# Mutating an antibody Fv against NAD kinase

The target is NAD kinase (nadK) from Syntrophomonas wolfei subsp. wolfei: MKIILVNNRFKENTEKKAQEIAGQLSALNVEVIIDNGLDEPYAGTVDFIMVLGGDGTMLRAARRYGQRAIPVLGVNMGTVGFLSNIEINELAEYLPLILREEYSLEARMMLEVAVFQQQSLLTRVFCLNELLLRSNSPRMLSFALEISGQKLEPYRGDGLIVSTTTGSTAYSLSAGGPIADPQLDAFIVTPVASHIINKRPLVVSPEREISLHLLEEREAIIGIDGQIKMDFGAENRVLIKRAPHPLLMVNLKAKPFFTSIDRSLQRQ

The starting Fv, numbered sequentially along its heavy (H:) and light (L:) chains, is: VH: QVQLVESGGGVVQPGRSLRLSCTASGFTFSNYGVHWVRQAPGKGLEWVAAISYEGSNKYYAESVKGRFTISRDNSKNILFLQMDSLRLEDTAVYYCAKDHLWFGRSSYGMDVWGQGTLVTFSS VL: DIQMTQSPSSVSASVGDRVTITCRASQGISSWLAWYQQKPGKAPKLLIYAARSLQSGVPSRFSGSGSGSDFTLTISSLQPEDFATYYCQQANSYPLTFGGGTKVEHK

In silico complex, binder last:
Amino acid sequence: MKIILVNNRFKENTEKKAQEIAGQLSALNVEVIIDNGLDEPYAGTVDFIMVLGGDGTMLRAARRYGQRAIPVLGVNMGTVGFLSNIEINELAEYLPLILREEYSLEARMMLEVAVFQQQSLLTRVFCLNELLLRSNSPRMLSFALEISGQKLEPYRGDGLIVSTTTGSTAYSLSAGGPIADPQLDAFIVTPVASHIINKRPLVVSPEREISLHLLEEREAIIGIDGQIKMDFGAENRVLIKRAPHPLLMVNLKAKPFFTSIDRSLQRQ
Amino acid sequence: QVQLVESGGGVVQPGRSLRLSCTASGFTFSNYGVHWVRQAPGKGLEWVAAISYEGSNKYYAESVKGRFTISRDNSKNILFLQMDSLRLEDTAVYYCAKDHLWFGRSSYGMDVWGQGTLVTFSS
Amino acid sequence: DIQMTQSPSSVSASVGDRVTITCRASQGISSWLAWYQQKPGKAPKLLIYAARSLQSGVPSRFSGSGSGSDFTLTISSLQPEDFATYYCQQANSYPLTFGGGTKVEHK
């Protein structure tokens, strides 16, 4: 059995704990690859991914490995979040179940984001929470949103968020979007400081194709999961679809989403 | 240089057929929707037909529906207009034009036009 | 079909004049309107798309405004090369339709 152990290199307690857990797994004849974010993603075959940390570490793991259909377990290291399943002090209790593959999987929709410069594909990335388009100057943006070829009235304001249901509790929520059940597949399209009164958040079928482009020359950026940024201008277009594969989140312990919303949101 | 060049116009008899061609160069033809627009001598512009960038969606003005067929060959960068059952009111200069938005499924305006090809009738 | 009513049909103007052309749609078209300039014997040239967005290479004396059903093209200070016919065109839905045109001619 081969496992990737993902941690955050900038948190000393997670690095020490990652080494301890790797030692315990090695003693059980489990091969461990540590991904602390410094190197390229491990390209070889693995059976399981264990994420040590909060939601940010899970977002990185999802971008690196989420399209590979590998089970991913979130292990909380003391920070309250939405994406962990068990606590670090519970890992020893659940480890036998992990090794025997006695757990369930919850599929979480991801976005596929393709950014073009003119007609050329500039990059393609996958994300778990959201794409943010925002102004990079004091001036408002004027931009077009298409949903499966249907043009909406042009947007004017600071930007737009296209999120998954998992991302509904992240930046989309702060911009006025709804909290969505993460078991649903949907896009949530949330305006950011819209100058147009009738622009409401939209909940959109995951089968739709979403396109964004600027209608005037402005300095803008695209943000991905709050962790990747790229410049965006009038010669760019972004195309957003449901990713080919969902993130497969491991469920060892029941975690009631709705009864824990208030505690989880304090963390934001 | 971005260019569209029409051909196939000429003098025909009413009720006959004619096929117009438009050859594109200097841009990736298969990324754009394209249109036919006509203009009768001394008159205004009339949109005739459009075809999506991949060729799957075709649209026609009511005045030509059932008589004209738009098509494209993306491997050769050619747009076609097959005009059947021609009438005297079809007399015009026919332009091909490229849509402004690449990979769009709707129109944002026509930013590049050909020089036009004239279709007229013998008495 | 969405009908586009353009007025006036012609304007006599002098160099330096402010020229205003209006276009009305028979139903709401949001901001999906384009403006074209055409000189005799030549193909149309796109000036403005999405009601107010200036096409690359078009002088800043041209501007567009309006939304819904009523739209305006303005030439702030007419130049000699601006004597031409101007067309609006809705791009909201197929079939696309043009206005009847406005000829701007030398007084």

All structures and binding outcomes here are computational predictions, and none has been measured.

## H:F103M

Does H:F103M weaken or strengthen the predicted grip on the target?

Neither; it is equally poor. Trading an aromatic ring in CDR-H3 for flexible methionine leaves the Fv without a reliable pose, so there are no contacts to compare. The starting design remains the reference, the best design so far.

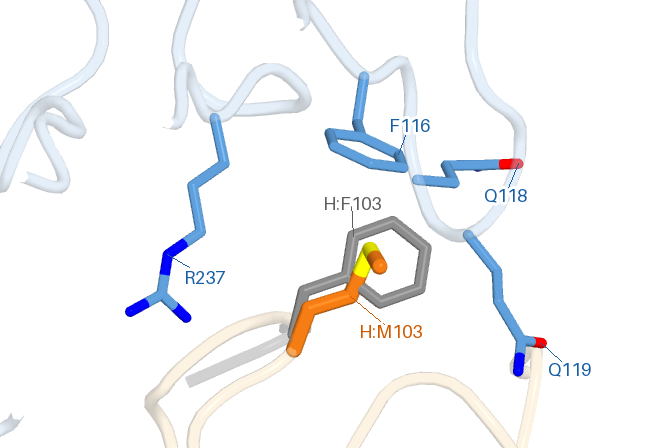
H:F103M near target Phe116, Gln118, Gln119 and Arg237, with the old side chain overlaid in gray, the new one orange and target residues blue. The close-ups each come from a single predicted structure, whose polar contacts are dashed; the description keeps to bonds found in a majority of the models.

## H:R105W

Is the H:R105W variant predicted to gain or lose affinity?

Neither; it fares as poorly as the reference. Whether this CDR-H3 position holds a positive charge or a large aromatic ring, the Fv finds no convincing placement.

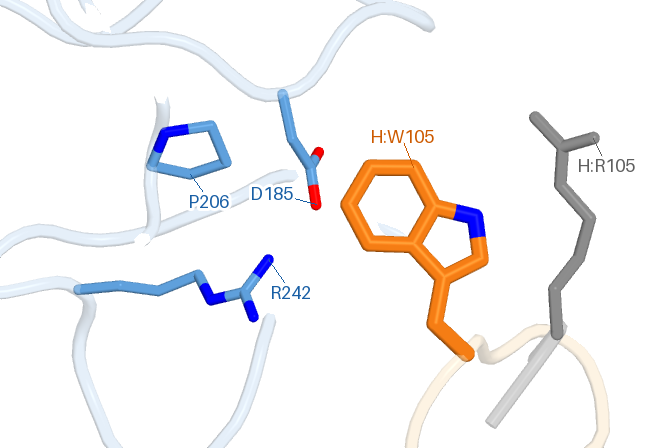
H:R105W, with the old binder overlaid on the new pose, near target Asp185, Pro206 and Arg242.

## H:V34M + H:R105H + L:S53T

Which way does predicted affinity move with H:V34M + H:R105H + L:S53T?

Sharply upward, and this becomes the reference. A credible pose appears, in which L:Thr53 in CDR-L2 hydrogen bonds to the backbone of target Leu215. H:His105 only grazes target Glu146 and Gly149, and H:Met34 in CDR-H1 makes no consistent contact. Threonine's branched side chain may hold its hydroxyl in place better than serine's, but none of the three mutations can be credited alone.

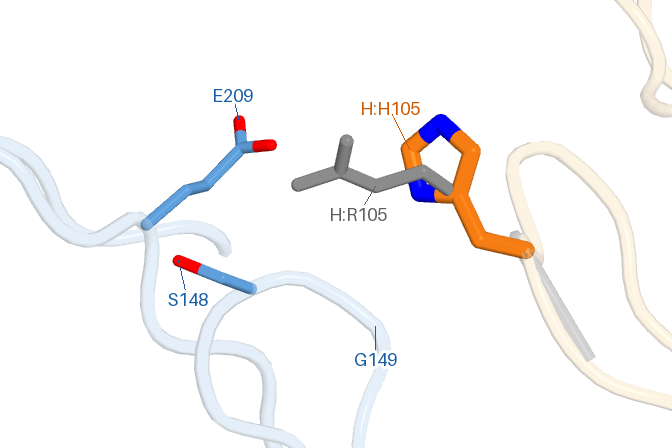
H:R105H beside target Ser148, Gly149 and Glu209.

## H:W102I + L:R52D

Relative to the reference, is H:W102I + L:R52D modelled as a tighter or looser binder?

Far looser. In the reference, H:Trp102 of CDR-H3 lies against target Phe116, Gln118, Gln119 and Arg237, and its backbone hydrogen bonds to that arginine. L:Arg52 in CDR-L2 sits near target Arg156, so aspartate could in principle relieve a repulsion. Yet the variant has no dependable pose, plausibly because isoleucine cannot cover the surface the ring does.

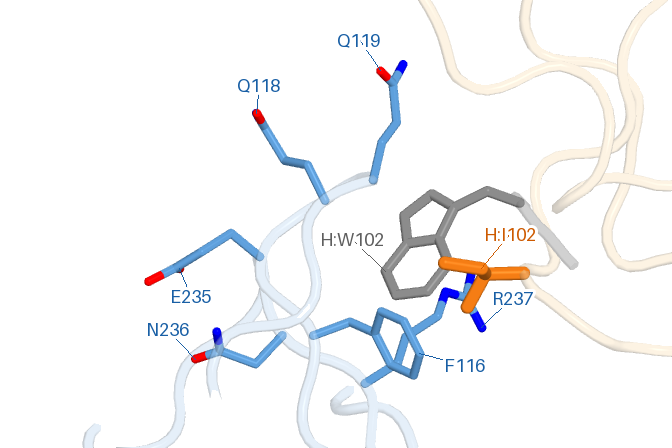
H:W102I among target Phe116, Gln118, Gln119 and Arg237.

## H:M34V + H:H105K + L:T53S

For predicted binding, is H:M34V + H:H105K + L:T53S an improvement or a regression?

A large regression. The pose becomes uncertain, and with it the bond from L:Thr53 to target Leu215 is lost. This is the starting sequence except for H:Lys105, which suggests that H:Met34, L:Thr53 or both matter, although lysine may share the blame.

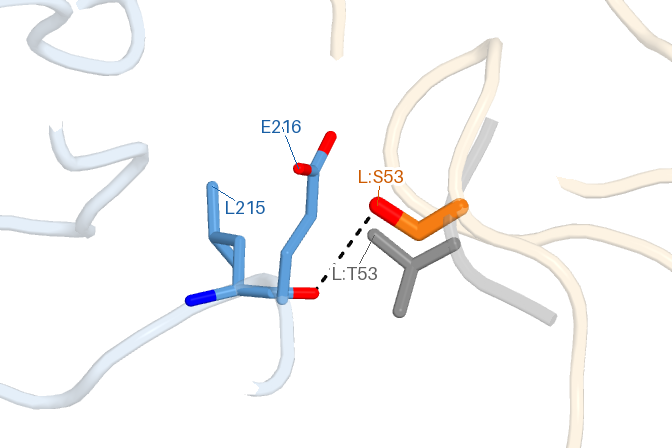
L:T53S beside target Leu215 and Glu216.

## H:W102R + L:W32E

Is H:W102R + L:W32E expected to bind at least as well as the reference?

No, it falls far short. Two broad rings give way to charged side chains: H:Trp102 on the patch around target Arg237, and L:Trp32 of CDR-L1 on target Lys151 and Pro154. No reliable pose remains. Any attraction between the glutamate and that lysine seems too little to replace the lost packing.

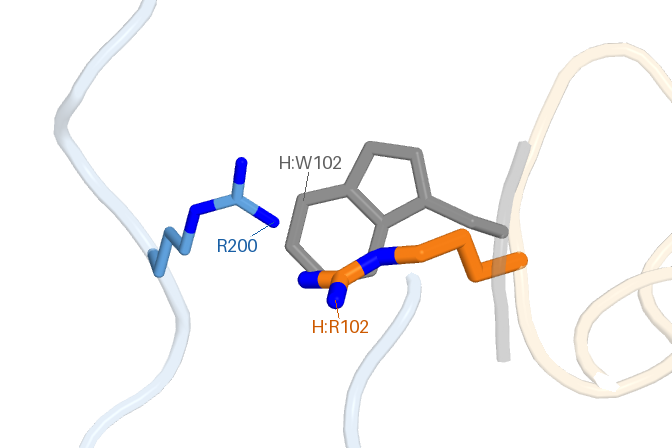
H:W102R, with the old binder overlaid on the new pose, near target Arg200.

## H:Y32F + H:G104S

Does H:Y32F + H:G104S weaken or strengthen the modelled grip?

It strengthens it slightly, and both mutations carry forward. In CDR-H1, the hydrogen bond from H:Tyr32 to target Gln119 becomes a packing contact. In CDR-H3, H:Gly104 only brushes target Arg237, whereas serine offers a hydrogen bond to target Glu146. H:Trp102 also loses its contact with target Phe116, and these trades may explain why the gain is small.

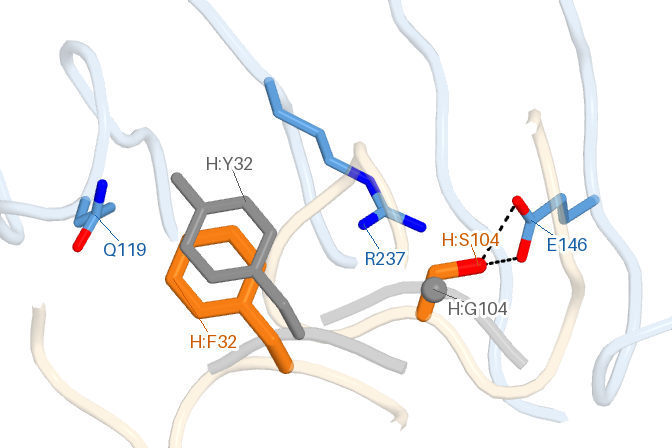
H:Y32F + H:G104S with target Gln119, Glu146 and Arg237.

## H:F103W + H:Y108H

Does H:F103W + H:Y108H gain or lose computed affinity?

It loses a great deal. In the reference, H:Phe103 rests on target Phe116 and Leu239, while H:Tyr108 hydrogen bonds to target Glu146 and packs against it, Lys151 and His213. The variant cannot be placed with confidence. Tryptophan may be too bulky for the first site, or histidine too short for the second.

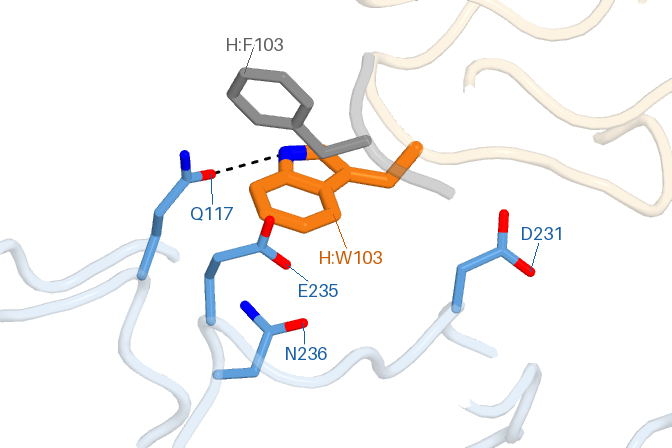
H:F103W, with the old binder overlaid on the new pose, near target Gln117, Asp231, Glu235 and Asn236.

## H:W102T

In which direction does H:W102T move predicted affinity?

Steeply downward. H:Trp102 spans target Gln118, Gln119 and Arg237 and hydrogen bonds to the Gln118 backbone, whereas threonine yields no trustworthy pose. This single mutation isolates the position, and suggests that a small, branched side chain cannot stand in for the ring.

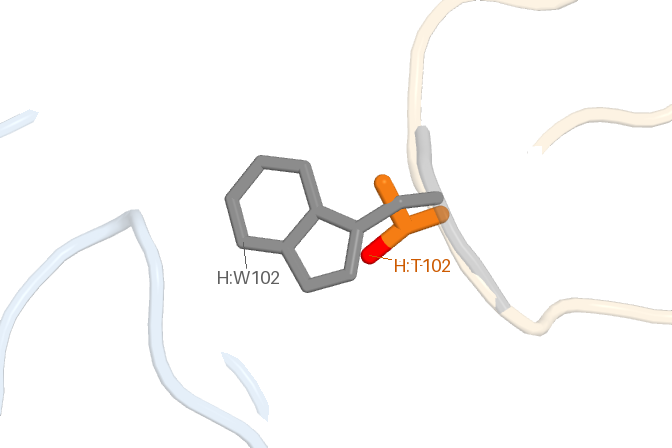
H:W102T, with the old binder overlaid on the new pose and no target residue near enough to draw.

## H:S30Y + H:H105R

Is H:S30Y + H:H105R predicted to bind more tightly or more loosely than the reference?

More tightly, making it the new reference. H:His105 merely skims target Glu146, Gly149 and Glu209, but the longer, positive arginine forms a salt bridge with Glu209. Neither H:Ser30 nor H:Tyr30 in CDR-H1 has a lasting target contact, so the bridge is the likelier cause, though it is not tested alone. The starting design also has H:Arg105, so its value probably depends on the rest of the interface.

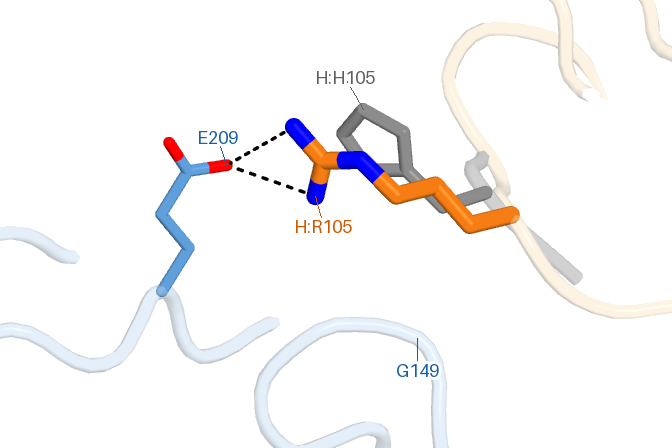
H:H105R beside target Gly149 and Glu209.

## H:W102Y

Is H:W102Y an improvement or a regression in modelled binding?

An improvement, and it is kept. Tyrosine preserves the packing against target Gln118, Gln119 and Arg237, along with both hydrogen bonds. It also reaches target Phe116, while neighbouring H:Phe103 regains contact with target Leu239. The smaller ring, still able to donate a hydrogen bond, appears to let both aromatics seat better.

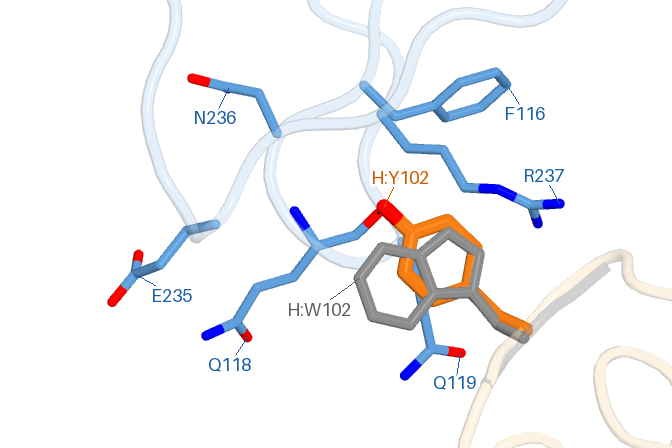
H:W102Y among target Phe116, Gln118, Gln119 and Arg237.

## H:Y30S + H:S56R + H:Y102W

If the bar is the reference's predicted affinity, does H:Y30S + H:S56R + H:Y102W clear it?

No, it falls short. H:Trp102 misses target Phe116, and H:Phe103 loses both its packing on target Leu239 and its backbone hydrogen bond to target Arg237. The mutated positions in CDR-H1 and CDR-H2 have no stable target contact before or after, which points toward the tryptophan.

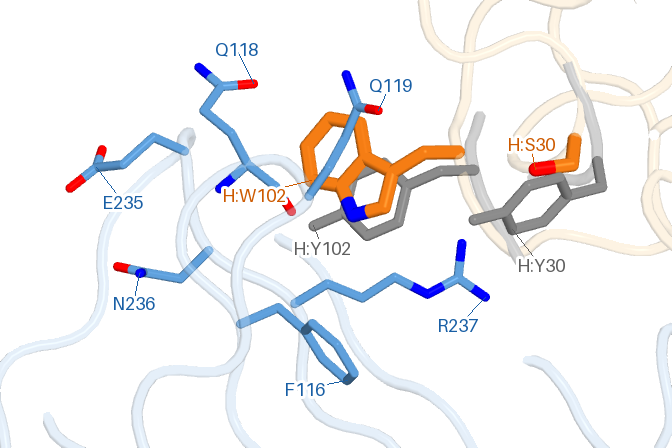
H:Y102W + H:Y30S with target Phe116, Gln118, Gln119 and Arg237.

## H:F32Q + H:S106N + L:S31V

Would H:F32Q + H:S106N + L:S31V weaken or strengthen the computed grip?

It weakens it greatly. Three contacts are disturbed at once: H:Phe32 on target Gln119, L:Ser31 on target Pro154, and H:Ser106, which packs and hydrogen bonds with target Lys151. Larger side chains may crowd the serine sites, but with no settled pose the cause stays open.

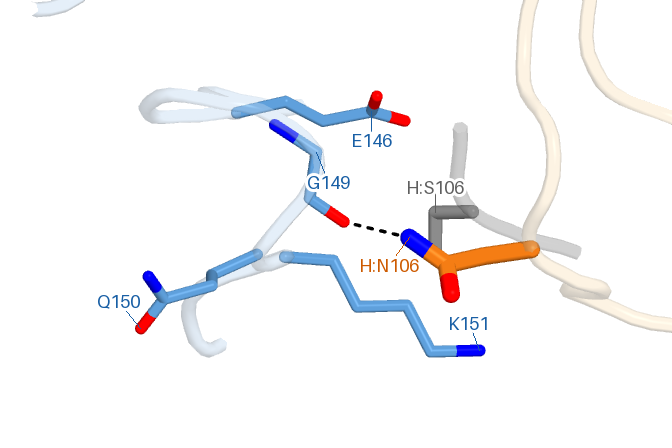
H:S106N near target Glu146, Gly149, Gln150 and Lys151.

## H:S107E

Is H:S107E expected to gain or lose affinity?

It loses affinity. This CDR-H3 position hydrogen bonds to target Lys151 through its backbone, and glutamate keeps that bond without adding a salt bridge. Elsewhere, L:Ser30 loses contact with target Glu153. Extra negative charge may be unwelcome at a site with several glutamates, but the contacts do not fully explain the loss.

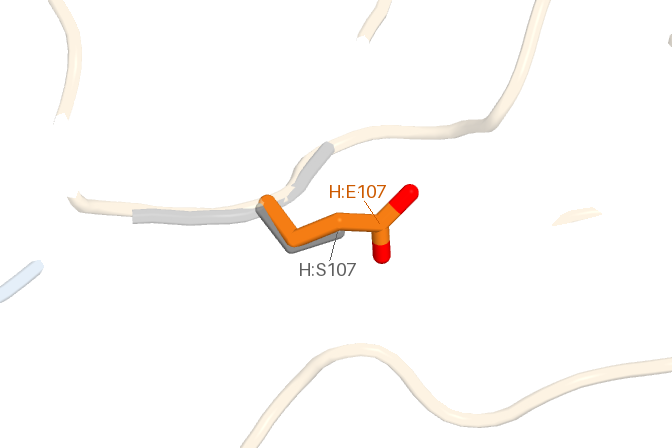
H:S107E, with no target residue near enough to draw.

## H:Y30S + H:G55A + H:Y102W

Where does predicted affinity go with H:Y30S + H:G55A + H:Y102W?

Downward. Neither H:Ser30 nor H:Ala55 in CDR-H2 steadily engages the target, nor do the residues they replace. H:Trp102 again lacks the contact with target Phe116, consistent with the preference for tyrosine seen when that position changes alone.

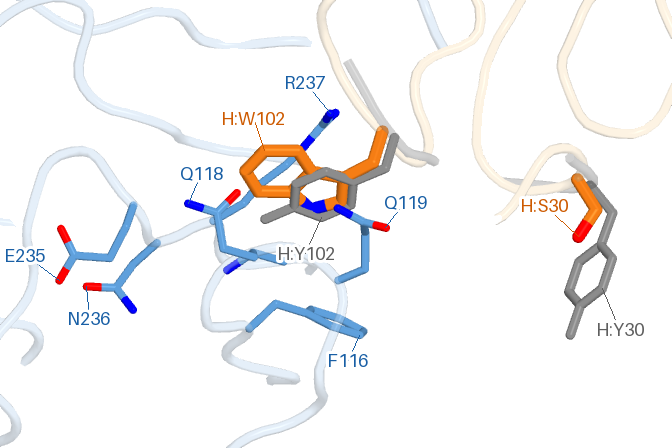
H:Y102W + H:Y30S with target Phe116, Gln118, Gln119 and Arg237.

## H:Y30S + H:L101I

Against the reference, is H:Y30S + H:L101I modelled as tighter or looser?

Neither; it is about the same, and the reference stays. H:Leu101 in CDR-H3 lies against target Arg237, and isoleucine also reaches target His213. H:Tyr102 adds hydrogen bonds to the backbones of target Glu235 and Arg237, and H:Tyr108 meets target Ala144. These extra contacts bring no net gain: either both mutations matter little, or their effects cancel.

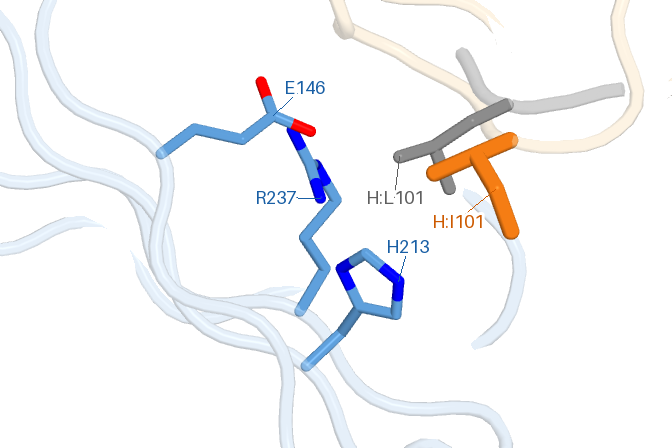
H:L101I near target Glu146, His213 and Arg237.

## What does this target want from a binder?

The best design carries H:S30Y + H:Y32F + H:V34M + H:W102Y + H:G104S + L:S53T. It is predicted to bind far better than the start, with moderate confidence in its interface.

Its sequence is: VH: QVQLVESGGGVVQPGRSLRLSCTASGFTFYNFGMHWVRQAPGKGLEWVAAISYEGSNKYYAESVKGRFTISRDNSKNILFLQMDSLRLEDTAVYYCAKDHLYFSRSSYGMDVWGQGTLVTFSS VL: DIQMTQSPSSVSASVGDRVTITCRASQGISSWLAWYQQKPGKAPKLLIYAARTLQSGVPSRFSGSGSGSDFTLTISSLQPEDFATYYCQQANSYPLTFGGGTKVEHK

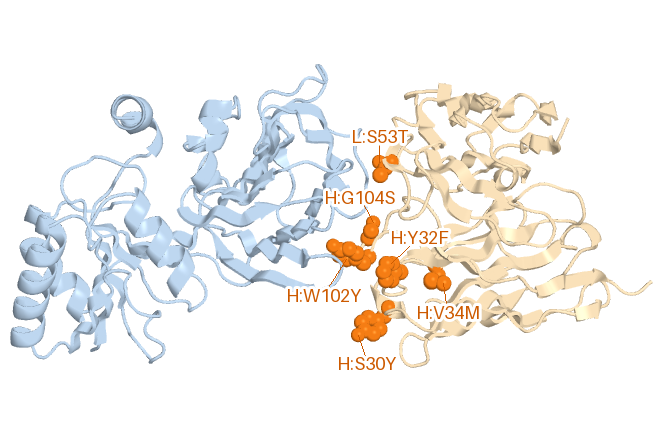
The final complex, with the target pale blue, the binder pale orange and side chains that differ from the start as orange spheres.

The predictions favor an interface carried by CDR-H3. The clearest preference is for an aromatic ring at H:102, tyrosine ahead of tryptophan, lying across target Phe116, Gln118, Gln119 and Arg237. Beside it, H:Phe103 covers hydrophobic target Phe116 and Leu239, and H:101 appears to accept leucine or isoleucine.

Further along the loop, the favored side chains are polar, though their roles are inferred from combined mutations. H:Ser104 and H:Tyr108 hydrogen bond to target Glu146, H:Ser106 to target Lys151, and H:Arg105 pairs with target Glu209. Around the loop, H:Phe32 meets target Gln119, L:Trp32 covers target Lys151 and Pro154, and L:Thr53 bonds to the target Leu215 backbone. That threonine is best kept together with H:Met34, since their effects are never separated.

The predictions argue against threonine at H:102 and glutamate at H:107. Less directly, they discourage other nonaromatic residues at H:102, resizing the rings at H:103 and H:108, replacing L:Trp32 with a charge, and enlarging the serines next to target Lys151 and Pro154.